A tyrosine in a loop, with a leucine and an isoleucine for company, gives this site its character: a greasy patch on a surface otherwise rich in glutamates and asparagines. The target is an inhibitor I9 domain-containing protein from the fungus Rhizoctonia solani, and the binder is a 124-residue nanobody. The structures and outcomes described here are computed predictions, plausible but untested by experiment.

The target sequence: MQPACVSITKAEDKPIADSYLVKLKEGADVEGHLDWIQGQSRKYTGTLYKCKVEYRYENIRGYAAYLSGPALDELTKRDDVQAIYENCEVEPETTE

The starting nanobody: QVQLVESGGSLVQPGGSLRLSCAASGRTSIVKTMGWFRQAPGKEREFVAAIILKIGGTNYADSAKGRFTLSRDNTKNTVYLQMNSLKPDDTAVYYCAASRANKLYTDGSRYAYWGQGTQVTVSS

Computed backbone of the complex, before any changes:
């Protein structure tokens, strides 16, 4: 039985292209997960697909990464992922 | 648009602890990252710590690691900096800063909103 894919939470503001915040489940092997990401990155070398960790957080089991296409799809299927959020930013108001 | 108010700065003895608070008000939905910077007399302002409000991820300057803990209360739009094992070198005005992006910037120029600062003094 395949587990359901993790839903990607849509950004409330302007999404940053291919940028995601990822949180892993309690008890997850963060080092093993990051090694897996590195393996995925090598798999897509020379393609247009992105798979690159931008930043790992110090206090939680989480990271920011650029992910697209099959790299993102495979991430949503992992058992150790708690949540995936579209990264975003808010543009300044121009009329003030 | 966004106002940041720091509190909790005080005079403490070396080895002591202090908890700083920074409350955001106004258009708080645009605040994605909050952080702390500090400036000692005659020195440049330096990064202390920052937190992504959405997921609670943090980063610390080397001088803060192991002694300072940054946390959040999103229901109050407030972040807290718990400072333990304080040393005279920690004496500075501590500034709260906020950014519209979900990124942990250590460069203060990337933060659009700033508080007025709270003084922390560590001396015997």
């Amino acid at each position: 039985m395949q587990p359901a894919c993790v839903s990607i939470t849509k950004a409330e503001d302007k999404p940053i292209a291919d940028s995601y915040l990822v949180k892993l489940k309690e008890g997850a092997d963060v080092e093993g997960h990051l090694d897996w990401i590195q393996g995925q990155s090598r798999k897509y070398t020379g393609t247009l697909y992105k798979c690159k960790v931008e930043y790992r957080y110090e206090n939680i089991r989480g990271y920011a990464a650029y992910l697209s296409g099959p790299a993102l799809d495979e991430l949503t299927k992992r058992d150790d992922v708690q949540a995936i959020y579209e990264n975003c930013e808010v543009e300044p108001e121009t009329t003030e | 648009q966004v106002q940041l108010v720091e509190s909790g700065g005080s005079l403490v003895q070396p080895g002591g602890s202090l908890r700083l608070s920074c409350a955001a008000s106004g258009r708080t939905s645009i605040v994605k990252t909050m952080g702390w910077f500090r400036q000692a007399p005659g020195k440049e302002r330096e990064f202390v710590a920052a937190i992504i409000l959405k997921i609670g991820g943090t980063n610390y300057a080397d001088s803060a690691k192991g002694r300072f803990t940054l946390s959040r209360d999103n229901t109050k739009n407030t972040v807290y900096l718990q400072m333990n094992s304080l040393k005279p070198d920690d004496t500075a005005v501590y500034y709260c800063a906020a950014s519209r992006a979900n990124k942990l910037y250590t460069d203060g120029s990337r933060y659009a909103y700033w508080g007025q600062g709270t003084q922390v003094t560590v001396s015997s």

Residues are numbered sequentially along each chain, without an antibody numbering scheme. That tyrosine is the target's Tyr57, and its companions are Leu21 and Ile60. The nanobody's CDR2 loop covers this patch and reaches the target's Tyr85. CDR3 runs along the target's tail, from Asn87 to Pro92, while CDR1 touches Val90 and forms salt bridges with Asp13 and Glu93. Each round makes one or more substitutions in the running best, which at first is the starting nanobody.

Round 1 tries p.Ile52Met in CDR2, and the predicted effect is that binding gets weaker. The binder's Ile52 rests against the target's Tyr57, whereas the methionine variant cannot be placed on the target with confidence. Both side chains are hydrophobic, so shape may be the issue: isoleucine is compact and branched, methionine longer and floppier. Ile52 stays.

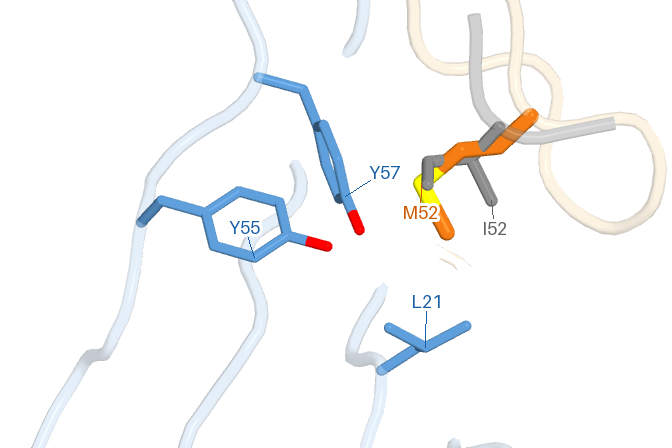
The p.Ile52Met substitution beside the target's Leu21, Tyr55 and Tyr57, with the old side chain in gray, the new one in orange and target residues in blue. In every panel, a dashed line is a polar contact in that particular model; the text goes by what most predictions agree on, which may be fewer bonds.

Round 2 tries p.Gly57Phe, also in CDR2, and the bottom line is poorer predicted binding. The binder's Gly57 only grazes the target's Tyr57, Asn59 and Ile60, which might suggest space to fill. With phenylalanine, however, no reliable binding pose emerges. A whole aromatic ring is probably more than the space can hold, and the substitution is dropped.

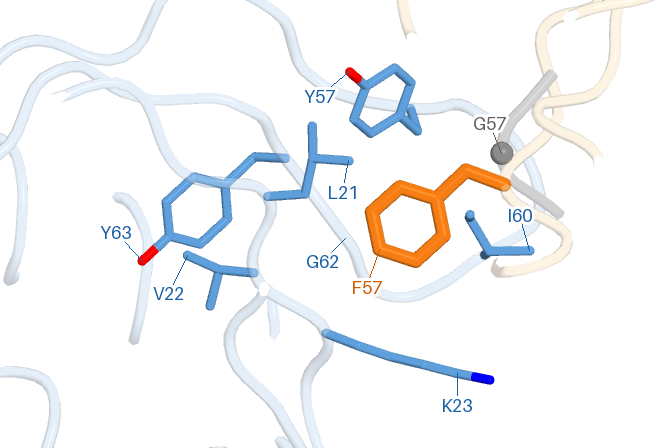
The p.Gly57Phe substitution, with target residues including Leu21, Tyr57 and Ile60.

Round 3 tries p.Gly57Ala, which seems, in the model, to help binding. Alanine sits against the target's Tyr57 and Ile60, and the binder's Ile55 picks up a contact with the target's Lys23. There are losses too: the binder's Thr58 stops nestling against the target's Asn59, the binder's own Asn59 loses its hydrogen bond to Tyr55, and the framework's Lys65 loses its salt bridge to Glu58. A methyl group apparently fills a small hydrophobic gap well enough to outweigh them. Ala57 joins the running best.

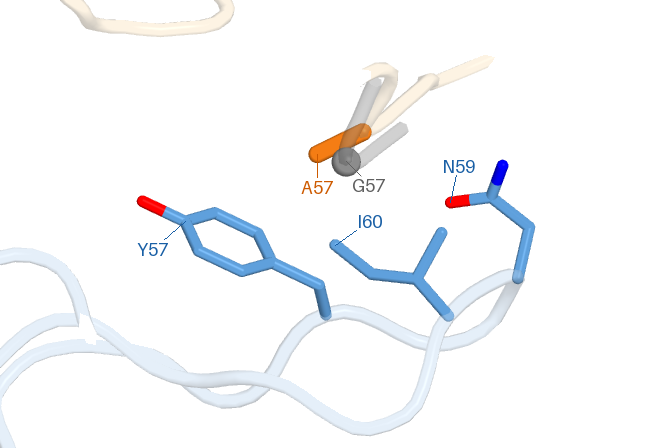
The p.Gly57Ala substitution beside the target's Tyr57, Asn59 and Ile60.

Round 4 tries p.Lys103Tyr in CDR3, and in terms of predicted binding it is neither a gain nor a loss. The lysine forms a salt bridge with the target's Glu54, while the tyrosine merely brushes the target's Tyr55. That salt bridge seems to be worth little, as is common for charge pairs that compete with water. The running best is unchanged.

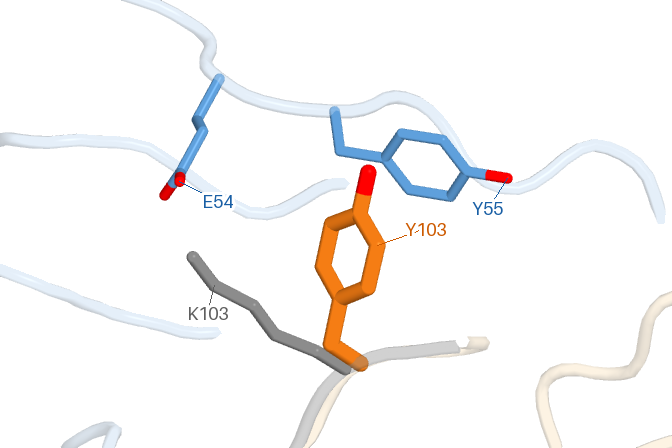
The p.Lys103Tyr substitution beside the target's Glu54 and Tyr55.

Round 5 tries p.Ser109Glu, further along CDR3, and binding is expected to get neither stronger nor weaker. Neither serine nor glutamate makes lasting contact with the target, so the added charge presumably has nothing to act on. Ser109 stays.

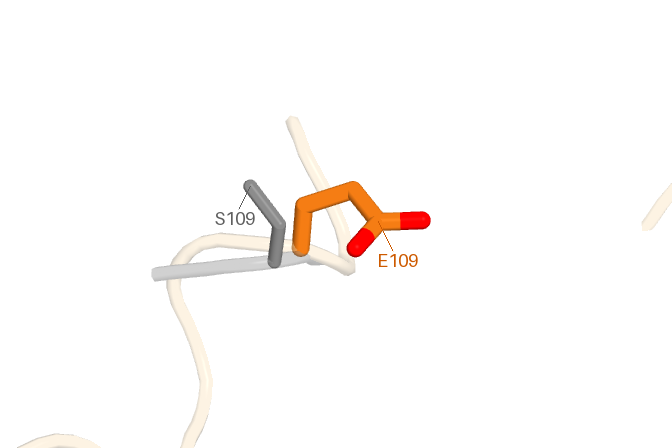
The p.Ser109Glu substitution, with no target residue near enough to be drawn.

Round 6 combines p.Ile30Ser in CDR1 with p.Ala101Ser and p.Lys103Ser in CDR3, and the bottom line is improved predicted binding. The binder's position 30 still touches the target's Val90, position 101 still touches Glu89, and position 103 gives up its salt bridge with Glu54. The gains appear elsewhere, as the binder's Lys32, Thr58 and Leu104 settle against the target's Val90, Asn59 and Tyr55, respectively. Small polar side chains may let the loops seat better, but no single substitution can take the credit. All three serines are carried forward.

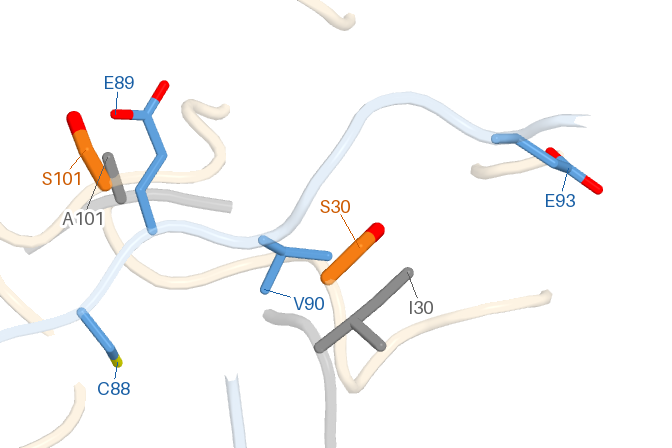
The p.Ala101Ser and p.Ile30Ser substitutions beside the target's Cys88, Glu89, Val90 and Glu93.

Round 7 tries p.Ala57Lys, which in the model seems to hurt binding badly. Alanine's snug contact with the target's Tyr57 and Ile60 gives way to a complex with no dependable pose. Lysine is long and charged, a poor match for what looks like a tight, greasy space. Together with the phenylalanine result, this suggests room for a methyl group and little more. Ala57 stays.

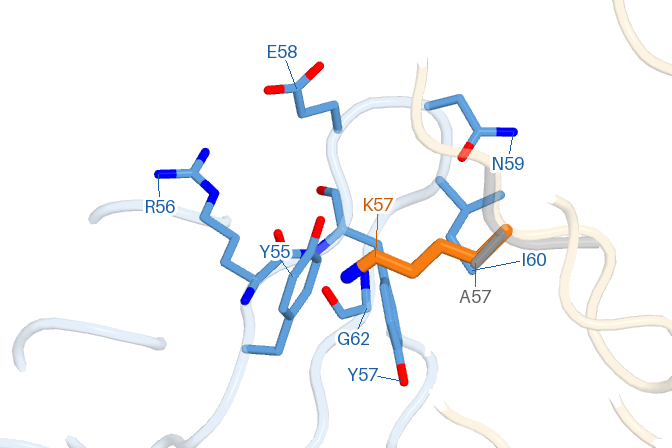
The p.Ala57Lys variant laid onto the earlier design's pose, with target residues including Tyr57, Glu58, Asn59 and Ile60.

Round 8 combines p.Ser30Tyr, p.Ala57Tyr and p.Leu104Ile, and for predicted binding this is a large step backward from the running best. Beforehand, the binder's Ser30 touches the target's Val90, Ala57 meets Tyr57 and Ile60, and Leu104 lies against Tyr55 and Tyr57. Afterward, the model cannot settle on a pose. The tyrosine at binder position 57 is the natural suspect, given how other large residues fare there, though the other two substitutions may contribute. None is kept.

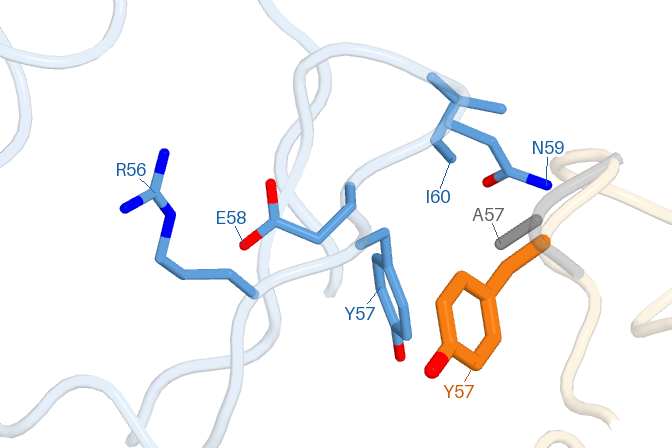
The p.Ala57Tyr substitution beside the target's loop from Arg56 to Ile60.

Round 9 combines p.Ser30Ile, p.Lys54Tyr and p.Asn102Trp, and the predicted effect is that binding gets much weaker. In the running best, the binder's Ser30 touches the target's Val90, Lys54 leans on Tyr85, and Asn102 touches Leu21 while hydrogen bonding to Asn87. The variant has no trustworthy pose. Isoleucine is tolerated at position 30 in earlier designs, so suspicion falls on the aromatics, perhaps especially a bulky tryptophan replacing a small hydrogen bonder. This round cannot separate them, and all three are discarded.

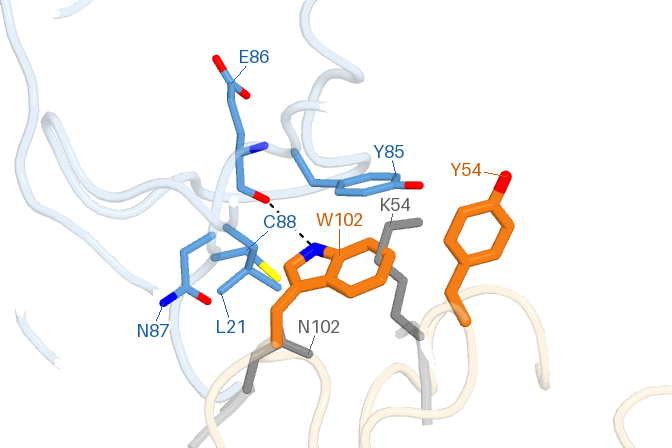
The p.Asn102Trp and p.Lys54Tyr substitutions, with target residues including Leu21, Tyr85 and Asn87.

Round 10 tries p.Lys54Phe in CDR2, which seems to help modelled binding. Where lysine touches only the target's Tyr85, phenylalanine reaches Leu21 as well. The binder's Ile52 also gains contact with Leu21, and its Thr58 and Asn59 hydrogen bond to the backbone of the target's Glu58. In exchange, the binder's Ile55 leaves Lys23 and its Asn102 loses a hydrogen bond to Asn87. A nonpolar ring plausibly suits this hydrophobic surface better than a charged chain does. The trouble in round 9 may therefore lie with the tyrosine's hydroxyl or with the accompanying substitutions. Phe54 joins the running best.

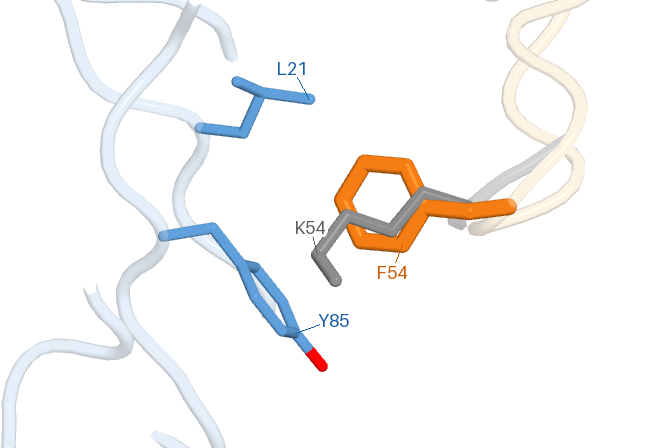
The p.Lys54Phe substitution beside the target's Leu21 and Tyr85.

Round 11 tries p.Leu104Tyr in CDR3, and in terms of predicted binding it draws level with the running best. Tyrosine keeps leucine's backbone hydrogen bond and side-chain contact with the target's Tyr55, but no longer touches Tyr57. Elsewhere, the binder's Asn59 shifts its hydrogen bond from the backbone of Glu58 to that of Arg56, and Lys32 comes away from Val90. Holding on to Tyr55 may be enough at this position. Leu104 stays.

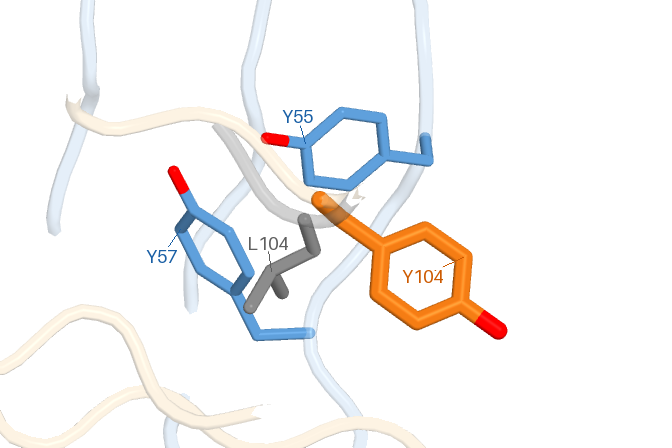
The p.Leu104Tyr substitution beside the target's Tyr55 and Tyr57.

Round 12 tries p.Lys32Asn in CDR1, and the bottom line is far poorer predicted binding. The lysine forms a salt bridge with the target's Asp13 and rests against Val90. Asparagine is shorter and uncharged, and with it the model finds no convincing pose. Unlike the lysine once at position 103, this one appears to be an anchor, perhaps because it supplies both a charge pair and a nonpolar contact. Lys32 stays.

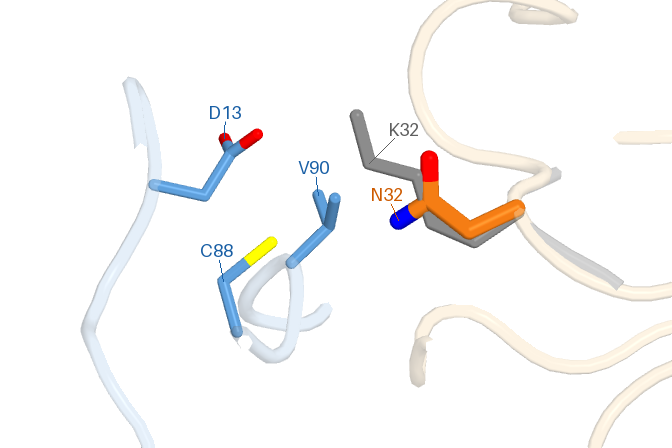
The p.Lys32Asn variant laid onto the earlier design's pose, beside the target's Asp13, Cys88 and Val90.

Round 13 tries p.Arg100Tyr in CDR3, which seems to hurt modelled binding severely. Tyrosine preserves the backbone-to-backbone hydrogen bond with the target's Val90 and still lies against Val90 and Pro92. It loses arginine's salt bridge with Glu89 and its further hydrogen bonding to the Val90 backbone. The binder's Arg27, Lys32 and Ile52 also let go of the Glu91 backbone, Val90 and Leu21, respectively, and new hydrogen bonds from its Asn102 to Asn87 and Cys88 do not compensate. The acidic tail seems to call for arginine's charge and hydrogen bond donors, so Arg100 stays.

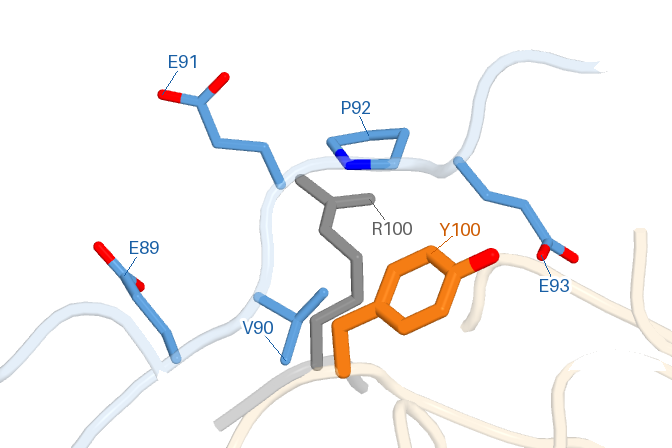
The p.Arg100Tyr substitution beside the target's tail from Glu89 to Glu93.

Round 14 tries p.Ser101Thr, and the expected effect is no real change in binding. Threonine keeps the contact with the target's Glu89 and, with its extra methyl group, also reaches Ile16. The binder's Asn59 gains a hydrogen bond to the Arg56 backbone, and its Lys65 comes to rest against Glu58. The contacts do not explain why these additions bring no benefit. Ser101 stays.

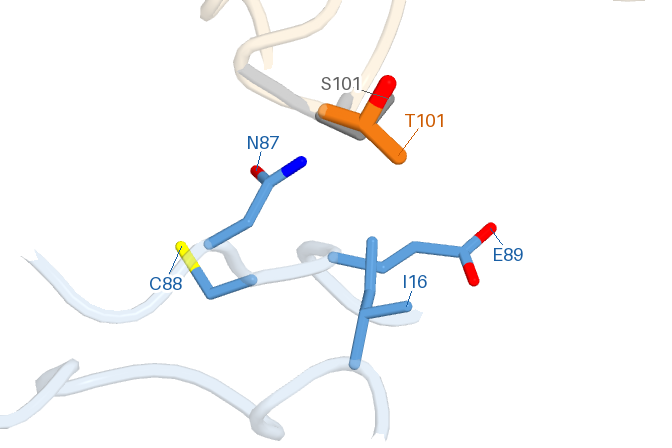
The p.Ser101Thr substitution beside the target's Ile16, Asn87, Cys88 and Glu89.

Round 15 tries p.Arg27Lys in CDR1, and the bottom line is that predicted binding is essentially unaffected. Lysine, like arginine, lies against the target's Glu93 and forms a salt bridge with it, but lacks the hydrogen bond to the Glu91 backbone. That bond appears dispensable, and either positive side chain serves. Arg27 stays.

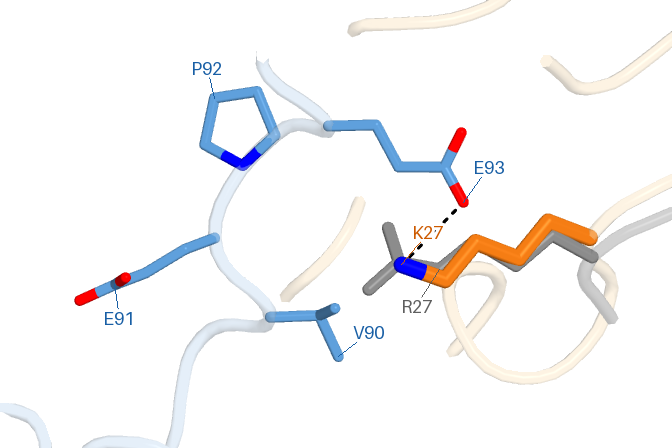
The p.Arg27Lys substitution beside the target's Val90, Glu91, Pro92 and Glu93.

Round 16 tries p.Ile52Phe, which in the model seems to do serious harm to binding. The binder's Ile52 now touches both Leu21 and Tyr57 of the target, and swapping in phenylalanine leaves no credible pose. As with methionine, being hydrophobic is not enough, and the spot probably needs isoleucine's compact shape. The substitution is dropped.

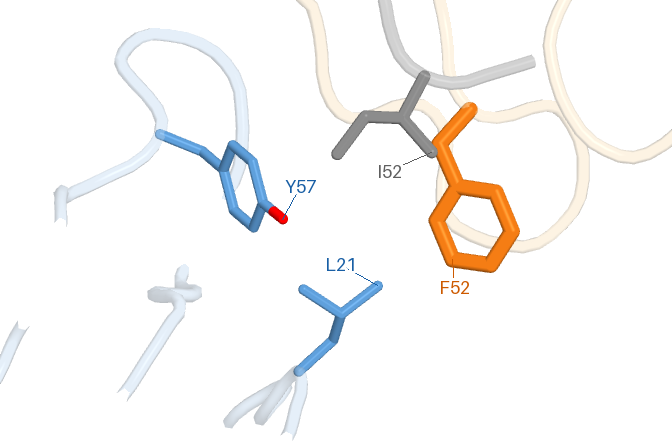
The p.Ile52Phe substitution beside the target's Leu21 and Tyr57.

The overall best is the design from round 10, carrying p.Ile30Ser, p.Lys54Phe, p.Gly57Ala, p.Ala101Ser and p.Lys103Ser. It is predicted to bind far better than the starting nanobody, and its interface is modelled with confidence.

Its sequence: QVQLVESGGSLVQPGGSLRLSCAASGRTSSVKTMGWFRQAPGKEREFVAAIILFIGATNYADSAKGRFTLSRDNTKNTVYLQMNSLKPDDTAVYYCAASRSNSLYTDGSRYAYWGQGTQVTVSS

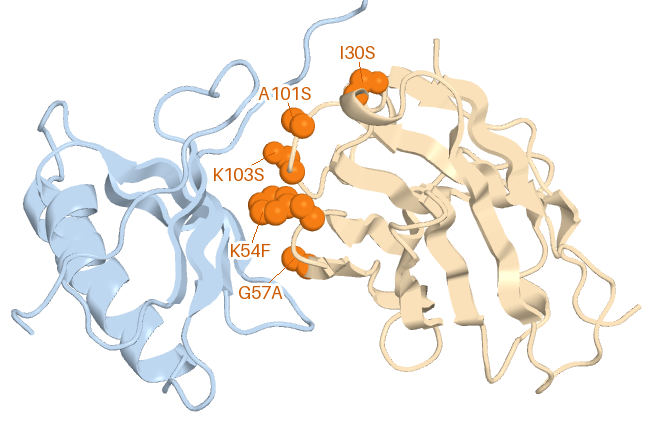
The whole final complex, with the target in pale blue, the binder in pale orange and the side chains that differ from the start as orange spheres.

For this target, the predictions favor a closely fitted hydrophobic CDR2 over the patch formed by Leu21, Tyr57, Ile60 and Tyr85. That means isoleucine at binder position 52, phenylalanine at 54 and alanine at 57, alongside the untested Ile55 and the hydrogen bonds from Thr58 to the target's Glu58 and Asn59. They also favor positive side chains facing the target's acidic residues: lysine at binder position 32 for Asp13, arginine at 100 for Glu89 and the Val90 backbone, and either one at 27 for Glu93.

There is more freedom elsewhere in the binder. Serines at 30, 101 and 103 are favored as a set, position 101 also accepts threonine, position 104 takes leucine or tyrosine against the target's Tyr55, and position 109 appears to matter little. What the predictions warn against is a large side chain at 57, a longer or bulkier one at 52, and giving up the positive residues at 32 and 100.